A nanobody against the chemotaxis protein CheW

The target was the chemotaxis protein CheW from Pseudomonadota: MTELATLNSRNERQSASHPGEAEQYLTFVTGGETFAIAILDVKEIIEIEQMTRVPMTPNFIRGVINLRGNVVPVIDLSSRLGRQVSEITKKSCIVLVEMSHEAETQTIGMMVDEVNEILEIDESHTQPPPNFGTDIRTEFIRAMGRVGEEFIILLNVEHVLSVEDISEISRLGSVDPKLLQKKAEEDFESQQENDT

The starting nanobody, numbered sequentially along its chain, was: QVQLVESGGGLVQAGDSLRVSCAGSGFKFGYYATGWFRQAPGKEREFVASIILERNIYYADSVRGRFTISRDNAESMMYLQMNSLKPEDTAVYYCAATRNLRGGLREEGDYDYWGQGTQVTVSS

In silico complex, binder last:
């Protein structure tokens, strides 16, 4: 009992889940639509950096980046949600999310088209995912959030990022991030030579 | 190196307006939370205003309606327009920044980078 309570306390997010209290959400655009995730899931937001592709991965895995000495896998969120692969523009960015799994913490990047703002959405203004009118897999949707007269899809980050291939890339990062970057540079140079 | 430098402080009379500025160097404001704090003589540093993502702006109750925070991300400049100044607004004003958006961003401990401060003095 005490051990279980201690583990739950260590993994429990600091939450303001008081009655009538609003939660904060980061809103952003991907695949032509506005989505949101809980701000408590957001570690930070960064500009697009040079990404190293990892061979033999699903198309929604855009690659990896070196974030202050750590290898961080980056997904194309549009592609993950079953939409077109994102174009990188000056508004594109990576939303870094920290995933906790018992004794381990993993940072994963979500590439999005544009970050908008932080909104407060009262729990009383949320409702279950619709059974119709959306092409997003229901397990990816935490809820629909009402903002004024419109609804925004609130994503379930744990389900969106719960992919075995992402975990596999994290194991590669424990080896040597410079090796992954060197391999990507070699592949890039080979491509340029072939285009001649 | 990340640096924040405040400017525009000075001596003004009660009821006057003053604009202070914060320049960032070694980084772009971009996706940082940035804000203003102030410290009056003999008091603790207190929150004044903060801005995130251009549209998320927060004010301390004591300055709401009188002060306006703004930011130019392209130039890495943040501003605090202070209107209807009172003697109790006399303080050293500090610019602050952080990449970590998970906090309430209204407390000193939420920010990682700080400027040296600029003195604002409001005489009766």
């Amino acid at each position: 009992m005490t051990e279980l309570a201690t583990l739950n306390s260590r993994n429990e997010r600091q939450s303001a889940s008081h009655p009538g209290e609003a939660e904060q959400y980061l809103t952003f655009v991907t695949g032509g639509e506005t989505f949101a995730i809980a701000i408590l899931d957001v570690k930070e937001i960064i500009e697009i950096e040079q990404m190293t592709r990892v061979p033999m991965t699903p198309n929604f895995i855009r690659g990896v980046i070196n974030l202050r000495g750590n290898v961080v896998p980056v997904i194309d969120l549009s592609s993950r949600l079953g939409r077109q692969v994102s174009e990188i523009t000056k508004k594109s960015c990576i939303v870094l999310v920290e995933m906790s799994h018992e004794a381990e913490t993993q940072t994963i990047g979500m590439m999005v088209d544009e970050v908008n703002e932080i909104l407060e959405i009262d729990e009383s203004h949320t409702q279950p995912p619709p059974n119709f009118g959306t092409d997003i897999r229901t397990e990816f949707i935490r809820a629909m959030g009402r903002v004024g007269e419109e609804f925004i899809i609130l994503l379930n980050v744990e389900h969106v990022l719960s992919v075995e291939d992402i975990s596999e890339i994290s194991r590669l990062g424990s080896v040597d991030p410079k090796l992954l970057q060197k391999k990507a540079e070699e592949d890039f140079e080979s491509q340029q030579e072939n285009d001649t | 190196q990340v640096q924040l430098v405040e400017s525009g402080g000075g001596l003004v009379q009660a009821g006057d307006s003053l604009r202070v500025s914060c320049a960032g160097s070694g980084f772009k404001f971009g996706y940082y939370a940035t804000g203003w704090f102030r410290q009056a003589p003999g008091k603790e540093r207190e929150f004044v205003a903060s801005i995130i993502l251009e549209r998320n702006i927060y004010y301390a109750d004591s300055v709401r309606g009188r002060f306006t925070i703004s930011r130019d991300n392209a130039e890495s400049m943040m501003y605090l327009q202070m209107n209807s100044l009172k003697p109790e607004d006399t303080a050293v004003y500090y610019c602050a920044a952080t990449r970590n958006l998970r906090g309430g961003l209204r407390e000193e401990g939420d920010y990682d980078y700080w400027g040296q401060g600029t003195q604002v003095t409001v005489s009766s």

All structures and binding effects described here are computational predictions rather than measurements.

The first variant, L53G, ranked far worse than the starting design. In the binder's CDR2, Leu53 had rested against the target's Val115 and Glu117, both in a strand. Glycine removed that side chain, and no reliable pose was predicted. Lost nonpolar contact and a more flexible loop may both have contributed.

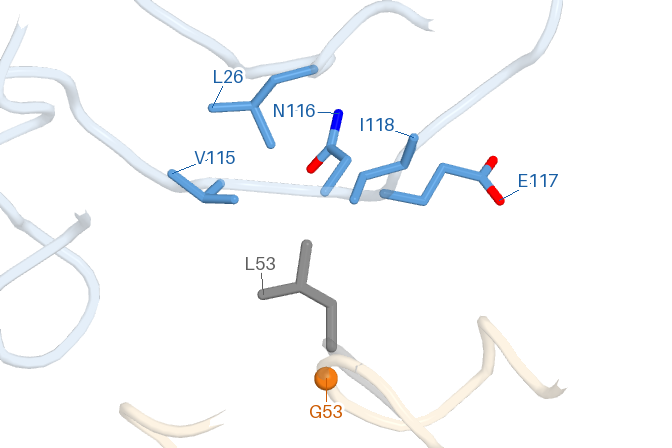
L53G laid onto the earlier pose near CheW Val115 and Glu117, with the old side chain gray, the new one orange and target residues blue. Dashes in these pictures mark polar contacts in a single prediction; some don't hold up in repeat predictions, and the text doesn't count them.

R55E+N56D+R102L also ranked far worse, leaving the binding mode uncertain. In CDR2, Arg55 had grazed the target's Glu117, while Asn56 had packed against CheW Ile118 and hydrogen-bonded to its backbone. In CDR3, Arg102 had contacted the target's Leu40, the backbone of Val42 and, through a salt bridge, Glu98. Placing acids near Glu117 and deleting the bridging charge could each have been costly.

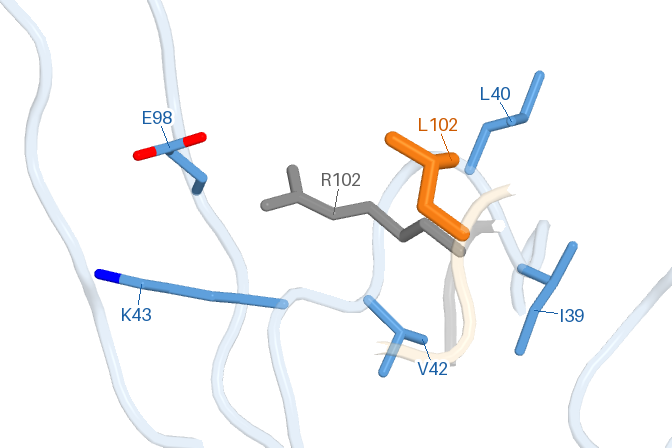
R102L laid onto the earlier pose near CheW Leu40, Val42 and Glu98.

With L53V+N56S+L101I, the design ranked far worse and had no dependable pose. The CDR2 swaps shortened the side chains facing the target's Val115 to Ile118. In CDR3, Leu101 had packed on CheW Ile45, and isoleucine moved its branch nearer the backbone. The swaps largely preserved polarity, suggesting that reach and shape mattered somewhere among them.

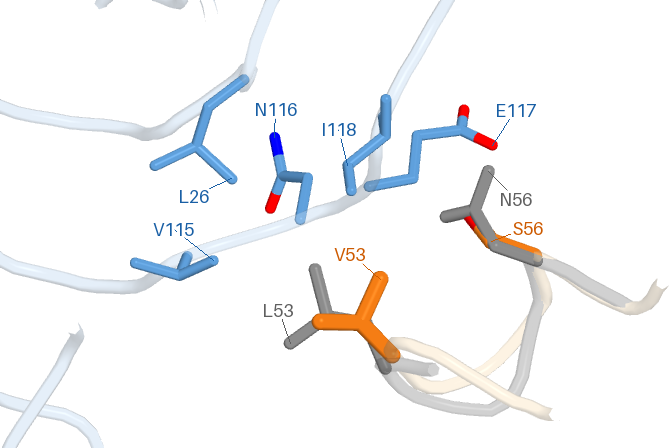
L53V and N56S laid onto the earlier pose near CheW Val115, Glu117 and Ile118.

Y31W+N56R+R102N ranked worse. The binder's Tyr31, in CDR1, had lain across a largely nonpolar target patch of Ile45, Ile46, Glu47 and Cys93. Tryptophan enlarged the ring, while the other swaps replaced the residues bonded to CheW's backbone. The model could not place this variant with confidence, so the cause remained open.

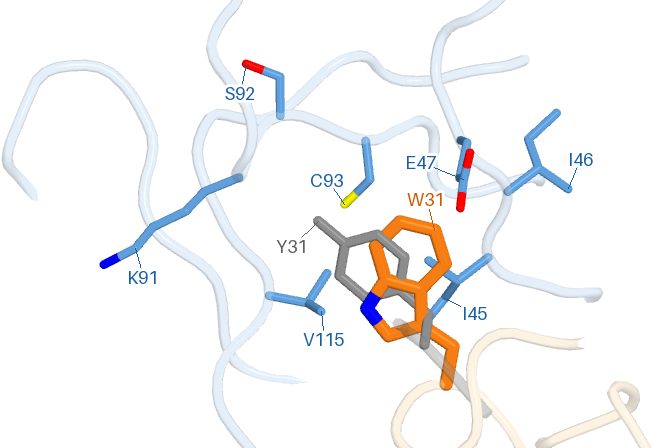
Y31W beside CheW Ile45, Ile46, Glu47 and Cys93.

The variant Y31K+R55W+N56V ranked far worse, again without a trustworthy pose. Lysine offered a charged, flexible chain where a ring had covered the target's isoleucines. The CDR2 swaps removed a positive charge near CheW Glu117 and the amide beside Ile118. Any of these losses might have hurt.

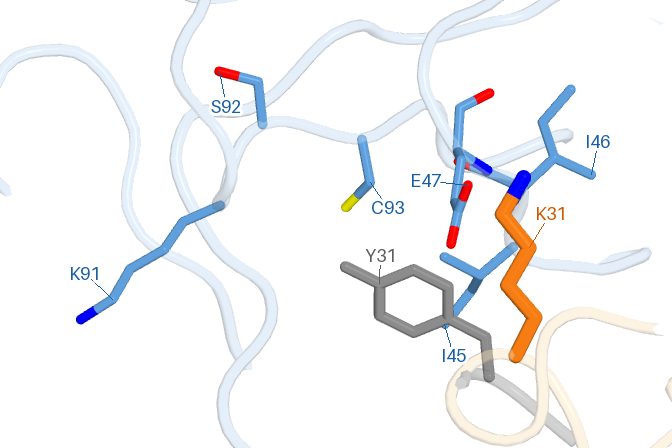
Y31K laid onto the earlier pose near CheW Ile45, Ile46, Glu47 and Cys93.

On its own, N56V ranked worse and gave no convincing pose. Valine is close to asparagine in size, but its side chain cannot form hydrogen bonds. The result suggested that the binder benefited from a suitably placed polar group at the backbone of the target's Ile118, despite that residue's oily side chain.

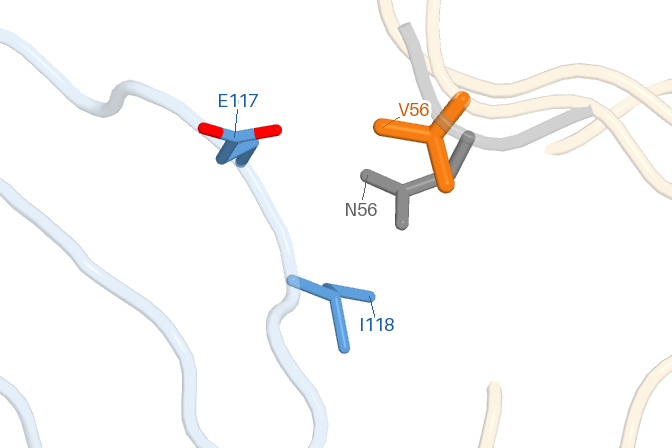
N56V laid onto the earlier pose beside CheW Glu117 and Ile118.

A worse ranking followed Y31F+R99F+L101T, and the pose shifted. The binder's Phe31 kept tyrosine's contacts, and its Lys28 came to rest on CheW Glu47. In CDR3, Phe99 still touched the target's Glu44 but lacked the salt bridge made by Arg99, while Thr101 left Ile45 and only brushed Ile39 and Val42. These losses plausibly outweighed any relief from removing a positive charge near CheW Arg68.

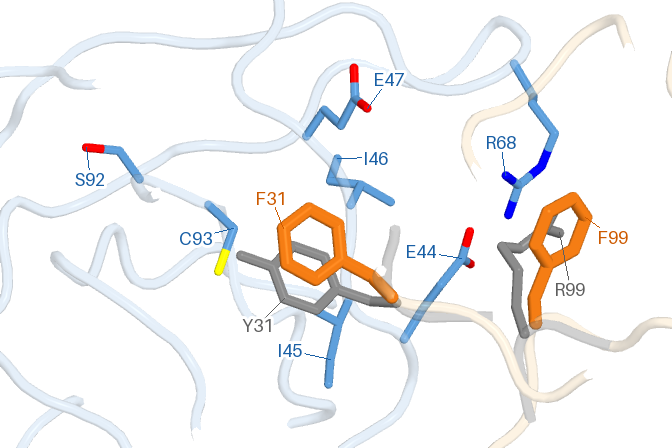
Y31F and R99F, with the old binder laid onto the new pose, near CheW Glu44, Ile45, Glu47 and Arg68.

I52R+L53F+R55I ranked worse, with no secure placement on the target. The binder's Ile52 had lightly touched CheW Ile118 and now became long and charged. Phenylalanine added bulk at position 53, and isoleucine removed the charge near the target's Glu117. Crowding or mismatched polarity along this strand was a possible explanation.

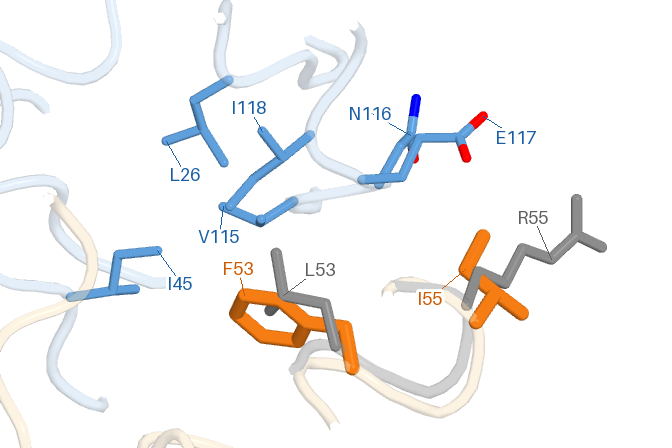
L53F and R55I laid onto the earlier pose near CheW Val115, Glu117 and Ile118.

The single swap Y31P ranked far worse and yielded no credible pose. Proline could hardly span the target's Ile45, Ile46, Glu47 and Cys93 as tyrosine had, and it also restricts the backbone. Lost packing, a distorted CDR1 or both probably lay behind the result. The starting design was still the current lead.

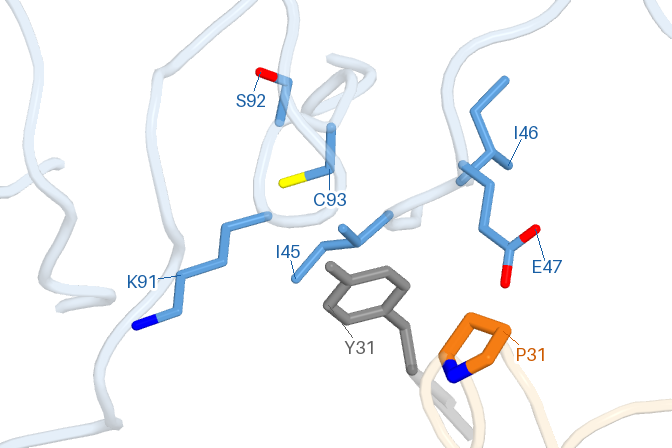
Y31P laid onto the earlier pose near CheW Ile45, Ile46, Glu47 and Cys93.

The single swap L105S ranked far better and became the current lead. Neither leucine nor serine at this CDR3 position made lasting contact with CheW. The binder's Lys28 gained packing on the target's Glu47, but that had also happened in a variant that ranked worse, so the contacts did not explain the gain. A small polar residue may have helped the loop adopt a suitable shape.

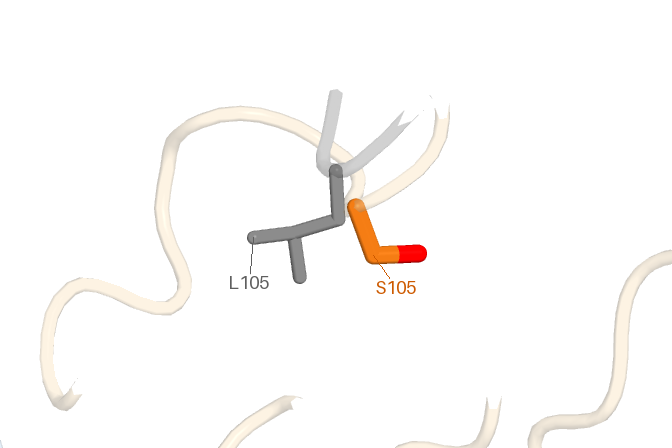
L105S, with no target residue close enough to be drawn.

Added to the Ser105 design, F29M+Y32F+Y111W ranked worse. Positions 29 and 32 in CDR1 and 111 in CDR3 had no persistent target contact before or after, and the binder's Leu53 even gained packing on CheW Ile118. The contacts gave no reason for the decline, although altered support within the loops was conceivable.

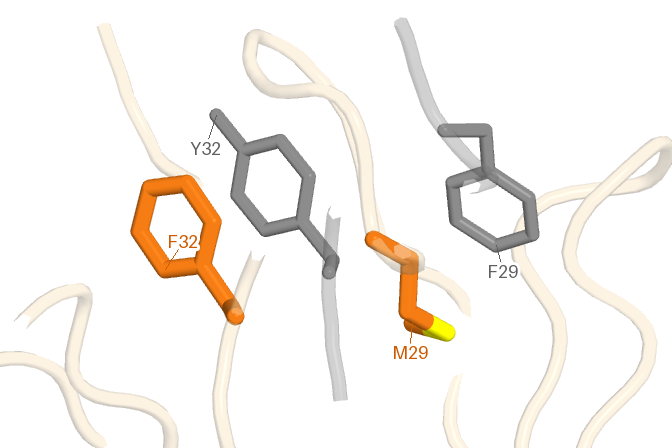
F29M and Y32F, with no target residue close enough to be drawn.

G30R+E54D+G103A ranked about level with the current lead and was not kept. The new Arg30 in CDR1 only skimmed the target's Lys91, while position 54 in CDR2 and position 103 in CDR3 still made no regular contact with CheW. The largely unchanged interface fitted the neutral result.

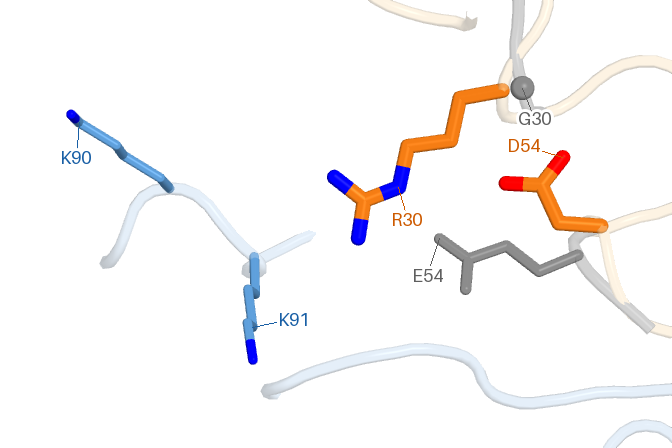
G30R and E54D, shown with CheW Lys90 and Lys91.

For L53P+N100Q+R106L, the ranking was far worse and the pose unresolved. In the current lead, Leu53 had packed on the target's Glu117, while Asn100 and Arg106 in CDR3 had made glancing contact with CheW Lys43 and Gln24, respectively. Proline was a reasonable suspect, given the earlier sensitivity of position 53, but its effect was not isolated.

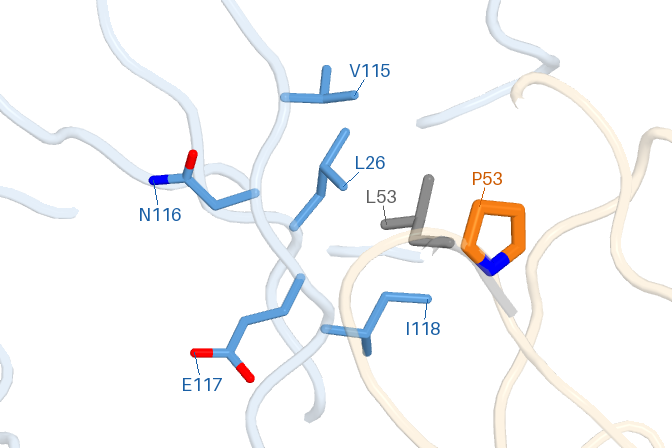
L53P laid onto the earlier pose near CheW Val115, Glu117 and Ile118.

G30R+Y31F+Y32F ranked better, and these swaps joined L105S in the current lead. The pose shifted, and where glycine had made no steady contact, the binder's Arg30 formed a salt bridge with CheW Glu47 and a hydrogen bond to the backbone of Lys91. Phe31 retained tyrosine's packing on the target's Ile45, Ile46, Glu47, Cys93 and Val115, suggesting that the hydroxyl was dispensable. Phe32 stayed out of contact. Each swap had appeared before in a variant that failed to improve, so the credit belonged to the combination.

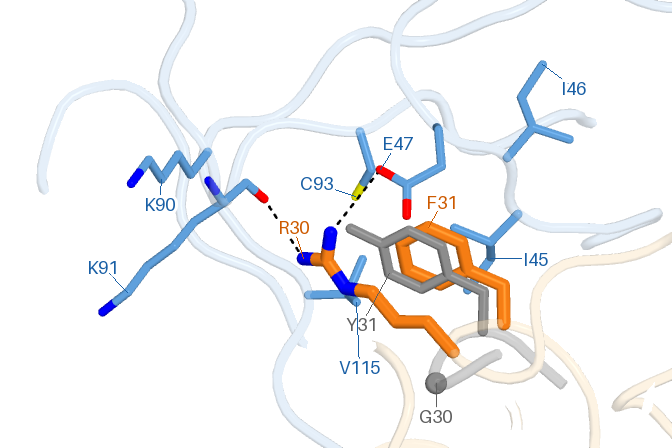
Y31F and G30R beside CheW Ile45, Ile46, Glu47, Lys91, Cys93 and Val115.

Against this new lead, R30K+F31V+I52V ranked worse. In a shifted pose, the binder's Lys30 hydrogen-bonded to the backbone of CheW Lys90 instead of Lys91 and made no salt bridge to Glu47. Val31 reached only the target's Ile45, and Val52 scarcely met Ile118, on which isoleucine had packed. The binder's Leu53 picked up contact with CheW Asn116, apparently too little to compensate for the shorter side chains.

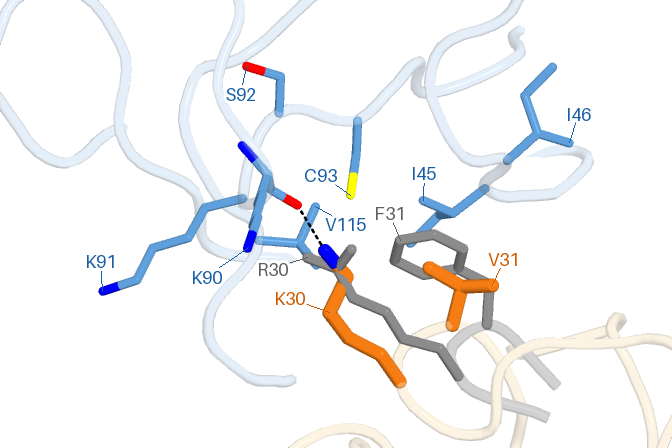
F31V and R30K near CheW Ile45, Ile46, Lys90, Lys91 and Cys93.

R30K+F31R+R99Y ranked far worse, and the pose moved. The binder's Lys30 had no stable contact, while Arg31 took over the salt bridge to CheW Glu47 and touched Ile45 and Cys93, but lost Ile46 and Val115. Tyr99 packed on the target's Glu44 and Arg68 without arginine's salt bridge, and the binder's Leu53 gained contact with CheW Val115. Pairing with Glu47 seemingly could not offset the lost ring and the other missing bonds.

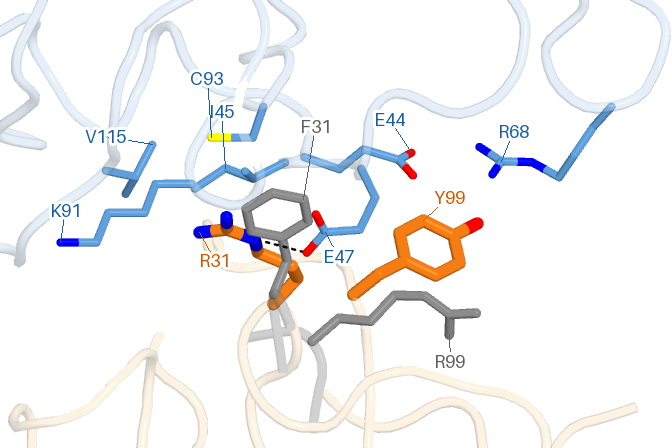
F31R and R99Y near CheW Glu44, Ile45, Glu47, Arg68 and Cys93.

The best design overall carried G30R+Y31F+Y32F+L105S and ranked far better than the start, with a confidently predicted interface: QVQLVESGGGLVQAGDSLRVSCAGSGFKFRFFATGWFRQAPGKEREFVASIILERNIYYADSVRGRFTISRDNAESMMYLQMNSLKPEDTAVYYCAATRNLRGGSREEGDYDYWGQGTQVTVSS

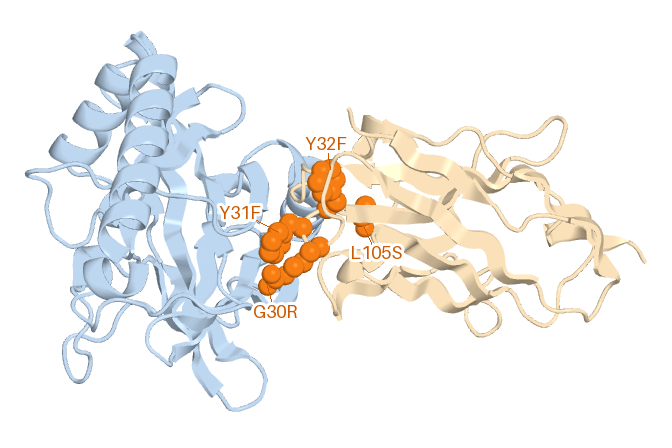
The final complex, with CheW pale blue, the nanobody pale orange and the side chains that differ from the start as orange spheres.

The predictions favored a binder that covered CheW's nonpolar strand residues and paired with the acids around them. At binder position 31, that meant phenylalanine or tyrosine over the target's Ile45, Ile46, Cys93 and Val115. Aliphatic side chains supplied further packing, with the binder's Ile52, Leu53 and Leu101 on CheW Ile118, Glu117 and Ile45, respectively. Arginines at binder positions 30, 55 and 99 paired with the target's Glu47, Glu117 and Glu44. The binder's Asn56 bonded to the backbone of CheW Ile118, while its Lys28 and Arg102 rested on the target's Glu47 and Leu40. Away from direct contact, serine was clearly preferred to leucine at binder position 105.

The clearest things to avoid in the binder, on these predictions, were proline at 31, glycine at 53 and valine at 56, each tested alone. Combined swaps also argued, less directly, against small or charged residues at 31, shorter side chains at the packing positions, acids near CheW Glu117, and giving up the arginines that paired with the target's glutamates.